# Designing a minibinder for a DUF493 protein

The target is a DUF493 domain-containing protein from the Bacteroidota/Chlorobiota group.

Target sequence: MKLKGKIKSNGIGKQAKDFNKEQVNYPITFNFKAMMDAHIDDDENKQSLAEAFNKFDIKHSYTDKKISSKGTYVSFTYKITIVSKQIMNEFYAHLKTVNGLKFAL

Starting binder: MTLKELLKARDKLQQIADEGIEDDDEEEEEEDDEELEELFERFQKLMKEYGFPVMKGPLPLRKKKARKKFKKTLKKVLQ

Predicted structure:
């Protein structure tokens, strides 16, 4: 059989394979930013976030706060370390229950 | 698309959120932005597929300029 005509099994004529998605390697340290309701005191908002981190034994270090010009929202930034995919998933699922939290990246 | 590209987009979205908070803009409108919400949900789904979730929720981006930048960033990464 000629190599120019190539003998292709079904795999070559059908589609490209091995569309690999990279996965997060644990442990991972990253900036976590939470946008919270500024009607809640800063200390209370920070306590709510700390309780969420501590629930999952997440190492965290507060780094920054920004408040909106009209005072409606406040952003808290932490550098956090998450040690497993399971903790990552559970932590982000838990965020839905954190009082005053509007969104988190 | 790669995890590295998604993480760069996430970093950019964090920067835009900070800019939207710092803005003292009298022309701010509190409107539902269905396109922004849909784009963010698509981004959330994609991030979850790569193992790096983000919180689902209403986006508190009061500044119209910040919302526009958010959408532009999301559209670029989701193309």
């Amino acid at each position: 059989m000629k190599l120019k005509g190539k003998i292709k099994s079904n795999g070559i004529g059908k589609q490209a394979k091995d569309f690999n998605k990279e996965q997060v390697n644990y442990p991972i340290t990253f900036n976590f930013k939470a946008m919270m309701d500024a009607h809640i005191d800063d200390d209370e908002n920070k306590q709510s976030l700390a309780e969420a981190f501590n629930k999952f034994d997440i190492k965290h270090s507060y780094t920054d706060k920004k408040i909106s010009s009209k005072g409606t929202y406040v952003s808290f930034t932490y550098k956090i370390t998450i040690v497993s995919k399971q903790i990552m998933n559970e932590f982000y699922a838990h965020l839905k229950t954190v009082n005053g939290l509007k969104f988190a990246l | 698309m790669t995890l590295k590209e998604l993480l760069k987009a996430r970093d950019k979205l964090q920067q835009i959120a900070d800019e939207g908070i710092e803005d003292d803009d009298e022309e701010e409108e509190e409107e539902d932005d269905e396109e922004l919400e849909e784009l963010f949900e698509r981004f959330q789904k994609l991030m979850k597929e790569y193992g790096f979730p983000v919180m689902k929720g209403p986006l508190p981006l009061r500044k119209k300029k910040a919302r526009k930048k958010f959408k532009k960033t999301l559209k670029k990464v989701l193309q």

Nothing here is measured in a lab: every structure and outcome is a computed prediction.

## Round 1

Problem: With the starting binder as the reference, is the E49M, P53V variant likely to gain or lose affinity?

Solution: Likely neither; predicted affinity holds. In binder helix 2, M49 gives up a salt bridge to target K21 but keeps its backbone hydrogen bond to target Q23. In the following loop, V53 adds target N89 to proline's contacts with M88 and Y92. These changes may be minor, or may cancel. The reference stays.

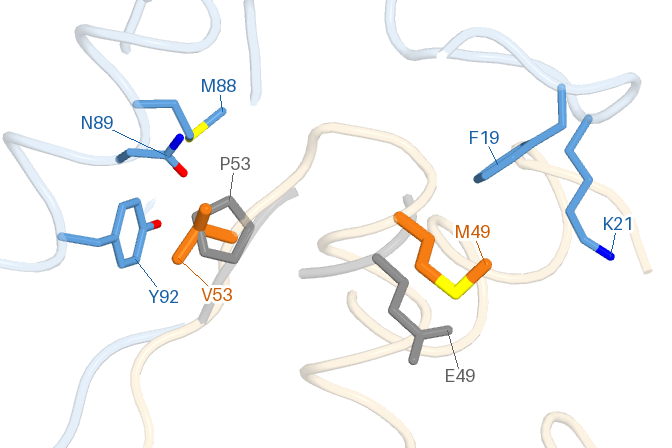
P53V and E49M near target K21, M88, N89 and Y92, with old side chains gray, new ones orange and target residues blue. Throughout, dashed lines are the polar contacts of just the one model drawn; the description keeps to bonds found in a majority of the models.

## Round 2

Problem: Characterise the binding outcome of K4G with P60E.

Solution: Predicted binding is impaired, so both are dropped. The binder's loop residue P60 rests against target M35, Y73, K102 and F103, whereas E60 only grazes K102. A charge may suit this largely nonpolar patch poorly. Binder position 4 makes little contact either way, but glycine could destabilise helix 1.

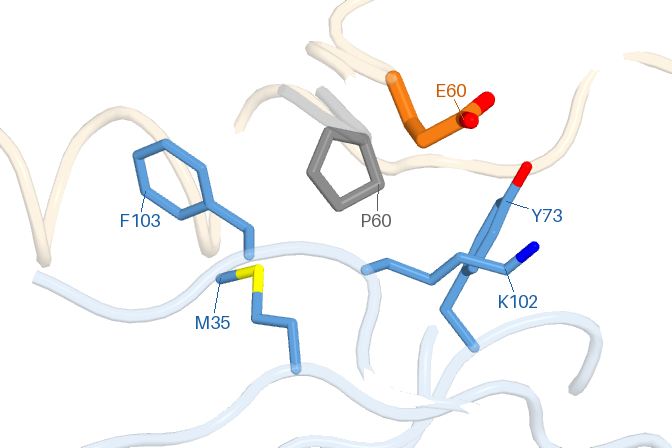
P60E beside target M35, Y73, K102 and F103.

## Round 3

Problem: Does D23K with D24E raise, lower or preserve binding?

Solution: The pair is predicted to lower it, and the reference stays. In the binder's first loop, K23 loses a backbone hydrogen bond to target S69. E24 picks one up, also bonding to target S68 and lying against K70. Despite those additions, a new positive charge near the target's lysine may be unwelcome.

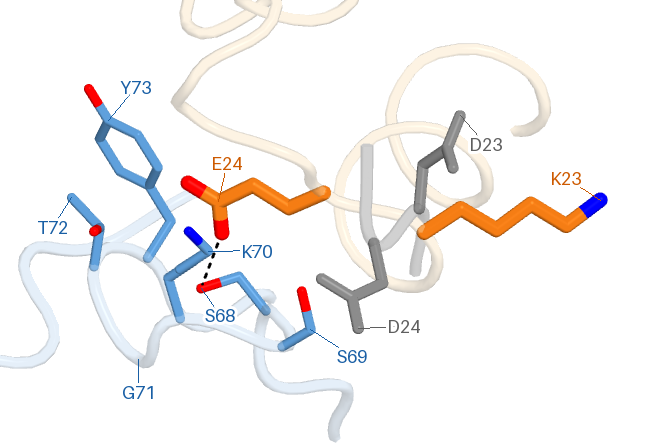
D24E and D23K along target S68 to Y73, with the old binder overlaid on the new pose.

## Round 4

Problem: Gain, loss or no change from D23G with P60T?

Solution: No real change is predicted, and neither is kept. Binder G23 loses the bond to target S69, and T60 has no lasting contact, although binder E22 now bonds to target S68. Since proline's packing can go here, its loss alone probably does not explain round 2.

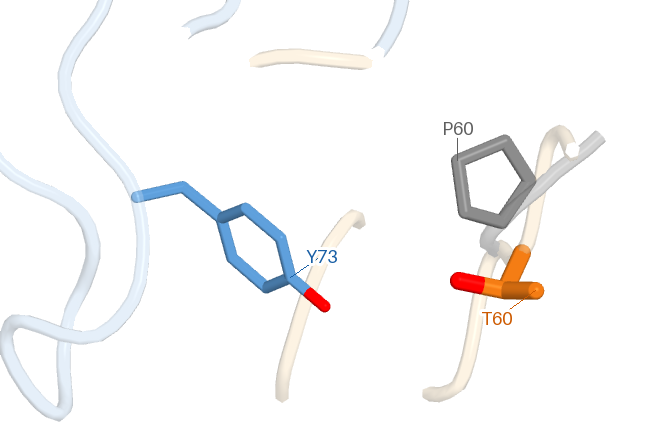
P60T near target Y73, with the old binder overlaid on the new pose.

## Round 5

Problem: Assess whether E22A with Y50R is likely to gain or lose affinity.

Solution: Probably neither, so the reference stays. Binder A22 lets go of target K66. At the end of helix 2, R50 lies against target K21 as tyrosine does, and adds hydrogen bonds to the backbone of target E22 and V24. Arginine's long stem and polar tip seem an adequate substitute.

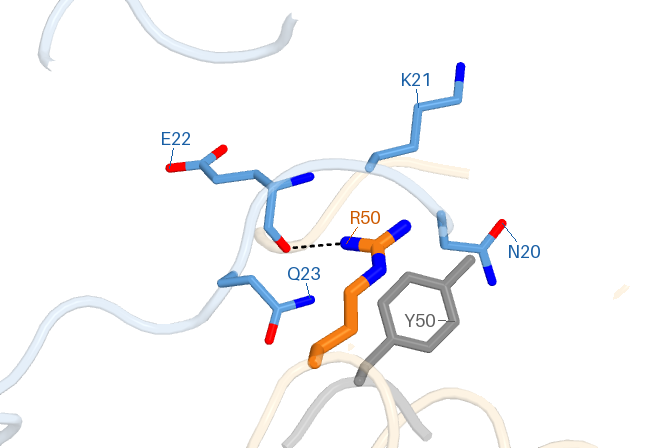
Y50R beside target N20, K21, E22 and Q23.

## Round 6

Problem: How would you characterise binding after E49N and P53L?

Solution: Modelled binding is essentially unchanged, and both are set aside. As in round 1, binder position 49 loses its salt bridge to target K21, while position 53 touches target M88, N89 and Y92. The repeat suggests that this salt bridge is dispensable.

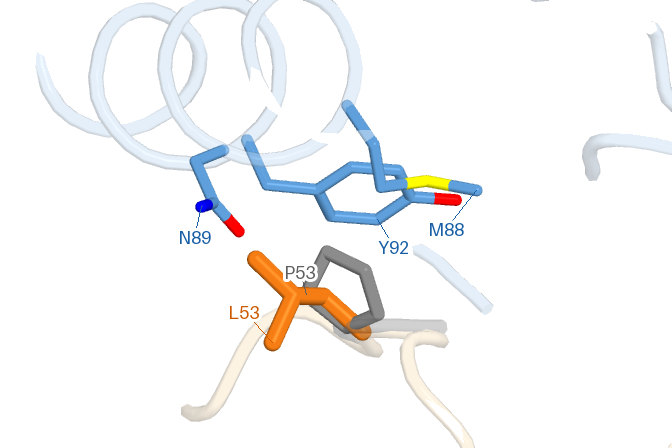
P53L beside target M88, N89 and Y92.

## Round 7

Problem: Indicate whether D23N with Y50F raises, lowers or preserves binding.

Solution: The prediction is that it lowers it; neither is kept. Binder N23 loses the bond to target S69, and F50, lacking tyrosine's hydroxyl, moves from target K21 to E22. Round 4 tolerates losing that bond, so a wholly nonpolar ring among charged residues is a plausible, unproven cause.

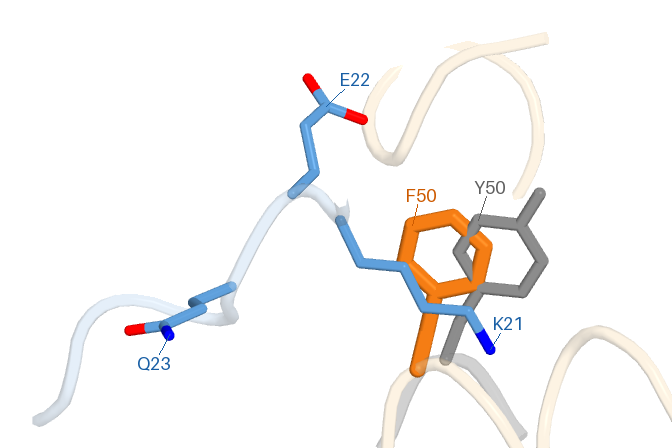
Y50F beside target K21, E22 and Q23.

## Round 8

Problem: Do R10M and G51N bring gain, loss or no change?

Solution: A predicted loss, leaving the reference in place. From binder helix 1, R10 leans on target F30 and bonds to the backbone of N31 and L105. Methionine cannot make those bonds and touches only L105. In the binder's loop, N51 adds bonds to target Q23 and K85, but may strain a turn that suits glycine.

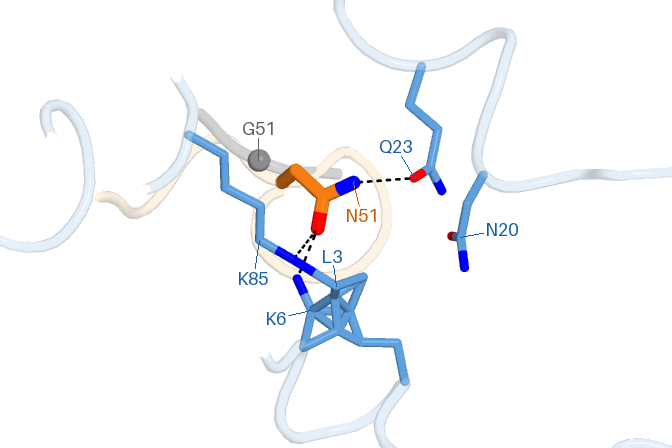
G51N with target N20, Q23 and K85 among the residues drawn.

## Round 9

Problem: Is the A17L, P53M variant likely to gain or lose affinity?

Solution: It is likely to gain predicted affinity, and becomes the reference. In binder helix 1, A17 scarcely reaches target M35 and F103, while the larger leucine settles against K33 and L105, plausibly filling spare room. Binder M53 touches target M88, N89 and Y92, just as valine and leucine do. That hints at a role for L17, though neither mutation is tested alone.

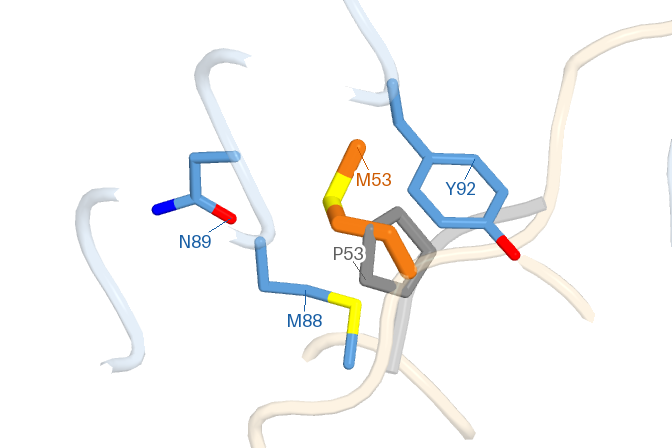
P53M beside target M88, N89 and Y92.

## Round 10

Problem: Characterise the binding outcome of D18Q with E49V.

Solution: Predicted binding is severely impaired, and both are rejected. In binder helix 1, Q18 trades a salt bridge to target K33 for a hydrogen bond, and moves from target K66 to M35. Binder V49 loses its links to target K21 and Q23, and the pose shifts. Because position 49 tolerates other neutral residues, the missing charge at 18 is suspect, though valine's poor fit to helices may also matter.

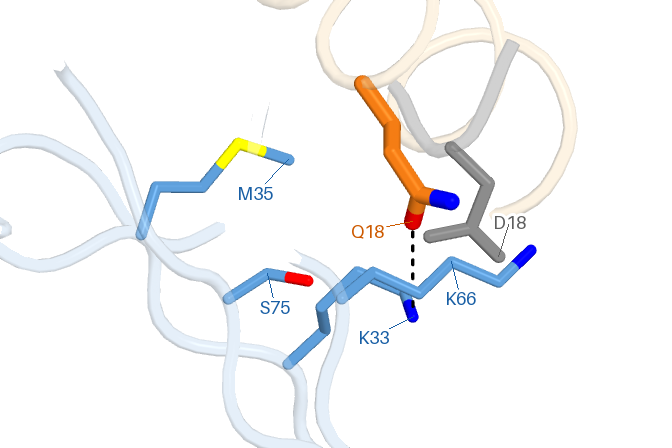
D18Q among target K33, M35, K66 and S75.

## Round 11

Problem: Does I21M with F40Y raise, lower or preserve binding?

Solution: It is predicted to raise it, giving a new reference. In the binder's first loop, M21 keeps isoleucine's contacts with target M35, K66, S68, Y73 and S75, exchanging I67 for V74. A flexible, unbranched chain may fit these strands better. In helix 2, Y40 meets target F103 as phenylalanine does, and binder D18 gains a bond to target S75. The credit cannot be divided.

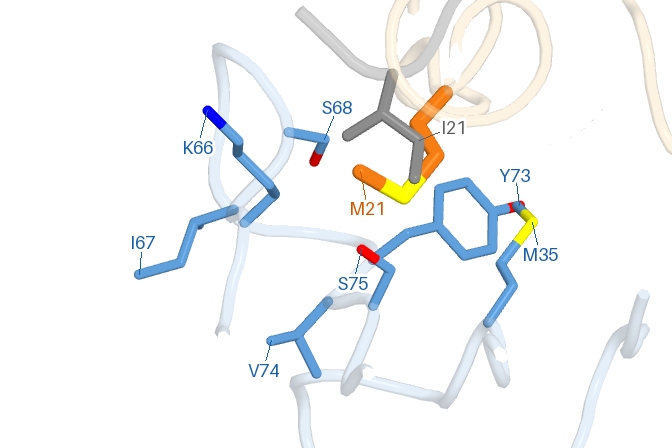
I21M among target M35, K66, S68, Y73, V74 and S75, with the old binder overlaid on the new pose.

## Round 12

Problem: Gain, loss or no change from T2R with Y50W?

Solution: A loss is predicted, so the reference stays. Binder W50 retains tyrosine's contacts with target K21, E22 and V24. Near the binder's N-terminus, R2 finds no stable partner, and neighbouring L3 loses its backbone bond to target E22. That bond also goes in round 5 without harm, so the contacts leave this result unexplained.

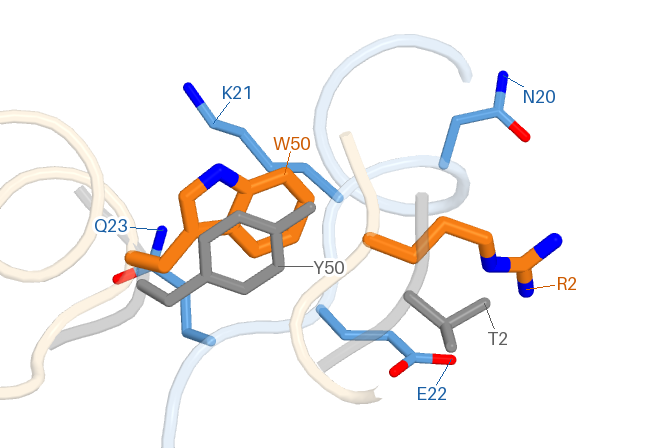
Y50W and T2R near target N20, K21, E22 and Q23.

## Round 13

Problem: Assess the likely effect of D24E with Y50R on affinity.

Solution: Predicted affinity holds, and neither is carried forward. Binder position 24 only brushes target T72, with either acid. R50 keeps contact with target K21 and V24 and bonds to the backbone of E22, again appearing a workable replacement for tyrosine.

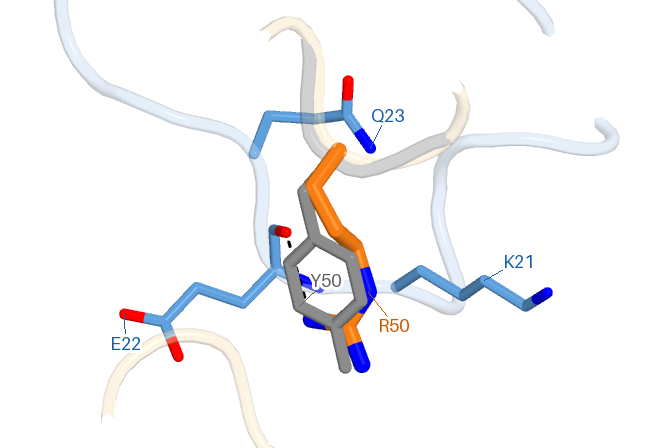
Y50R beside target K21, E22 and Q23.

## Round 14

Problem: What is the binding outcome of R10F with L59P?

Solution: Computed binding is about the same, so the reference stays. Binder F10 forfeits arginine's hydrogen bonds but lies against target F30 and L105, while loop residue P59 keeps leucine's contact with target F103. Unlike methionine in round 8, the ring preserves the F30 contact, which may matter more than the bonds.

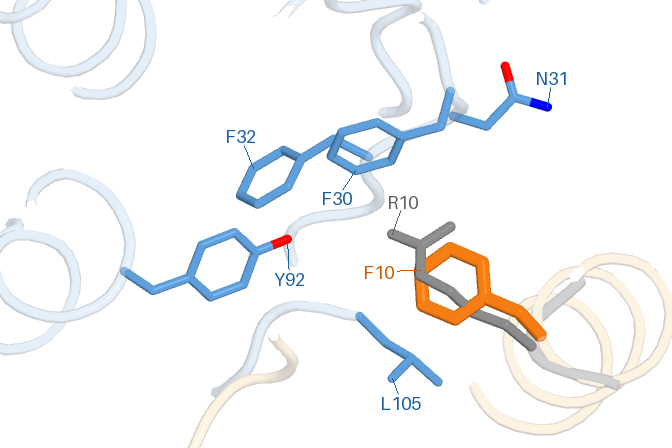
R10F among target F30, N31, F32, Y92 and L105.

## Round 15

Problem: Indicate whether Y40R with E49K raises, lowers or preserves binding.

Solution: It lowers predicted binding sharply, and both are discarded. Binder R40 all but loses tyrosine's contact with target F103. K49 loses the salt bridge to target K21, and binder Y50 also parts from that lysine. Charge repulsion at 49, a charge replacing the ring at 40, or both could be responsible.

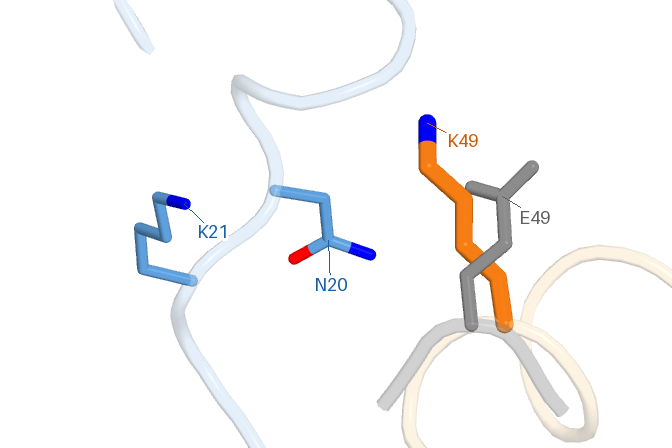
E49K near target N20 and K21.

## Round 16

Problem: Is there gain, loss or no change from E22A with F52M?

Solution: A predicted gain, and this variant becomes the reference. Binder position 22 has little contact before or after. Loop residue M52 occupies phenylalanine's hydrophobic site among target V24, I28, F30 and M88. Elsewhere, binder R10 and D11 gain bonds to target Y92 and N31, respectively. E22A brings no gain in round 5, so methionine's flexibility may help seat the binder, but the backgrounds differ.

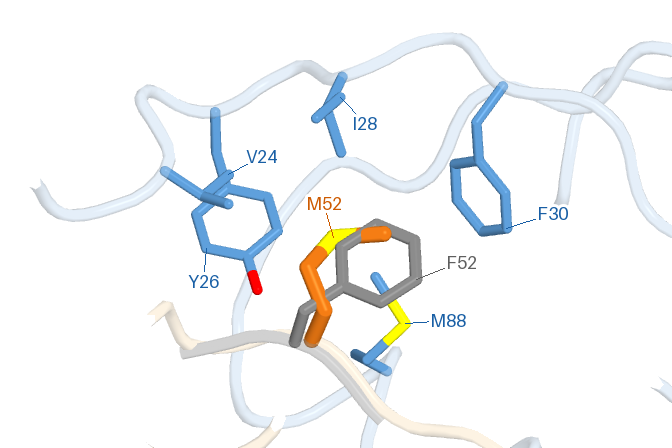
F52M among target V24, Y26, I28, F30 and M88.

## Round 17

Problem: Is the D24E, G57K variant likely to gain or lose affinity?

Solution: It is expected to lose affinity, so neither is kept. Binder D24 now rests on and bonds to target Y73, whereas the longer glutamate only skims T72. D24E may therefore cost more than in round 13, where that bond is absent. Binder K57 gains contacts with target L101 and F103, but replacing glycine could restrict its loop.

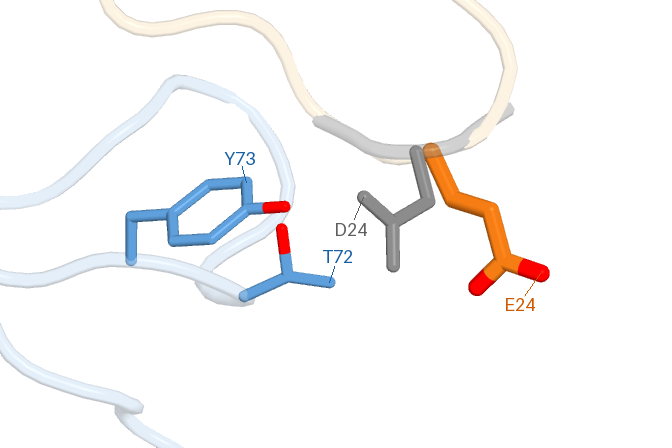
D24E beside target T72 and Y73.

## Round 18

Problem: Characterise the binding outcome of L3I with D18F.

Solution: Modelled binding is impaired, and the reference stays. In binder helix 1, I3 keeps leucine's contacts and adds target Q23. F18 spreads across target M35, K66 to S68 and Y73 to S75, but loses the salt bridge to K33 and the bond to S75. Together with round 10, this suggests that aspartate's charge is worth more than extra packing.

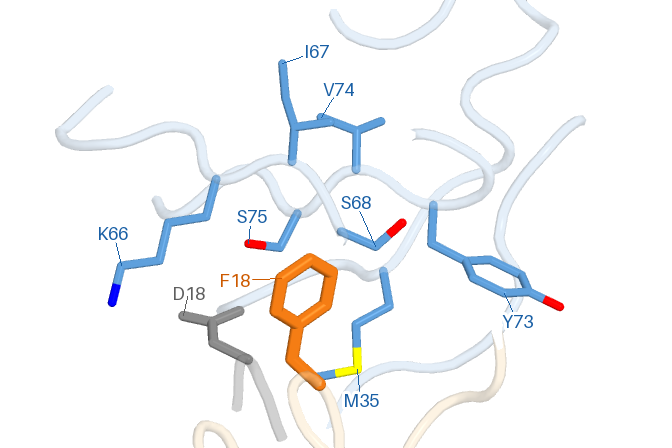
D18F among target M35, K66, I67, S68, Y73, V74 and S75.

## What this target wants from a binder

The best design comes from round 16 and carries A17L, I21M, E22A, F40Y, F52M and P53M. It is predicted to bind far better than the start, with a confidently modelled interface.

Final binder: MTLKELLKARDKLQQILDEGMADDDEEEEEEDDEELEELYERFQKLMKEYGMMVMKGPLPLRKKKARKKFKKTLKKVLQ

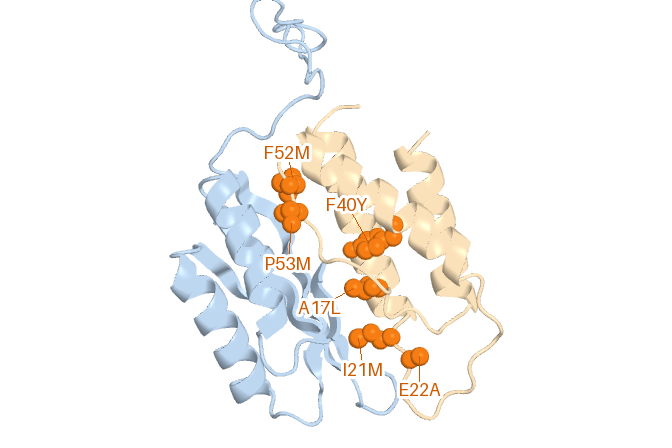
The final complex, with the target pale blue, the binder pale orange and side chains that differ from the start as orange spheres.

The predictions favor flexible hydrophobic side chains in the binder's loops: M21 against target M35 and Y73, M52 against V24, I28, F30 and M88, and M53 against M88 and Y92. They also favor binder L17 and an aromatic residue at 40, both of which end up against target F103. Because mutations come in pairs, individual contributions remain inferences.

Among polar binder positions, they favor aspartate at 18 for target K33 and S75, and aspartate at 24 for target Y73. Position 10 appears to need a side chain that reaches target F30, such as arginine or phenylalanine. Position 50 accepts tyrosine or arginine beside target K21.

The predictions argue for caution with removing the charge at binder position 18, adding positive charge at 23, 40 or 49, placing glutamate at 60, and replacing the loop glycines at 51 and 57. Extra contacts alone do not reliably improve predicted binding.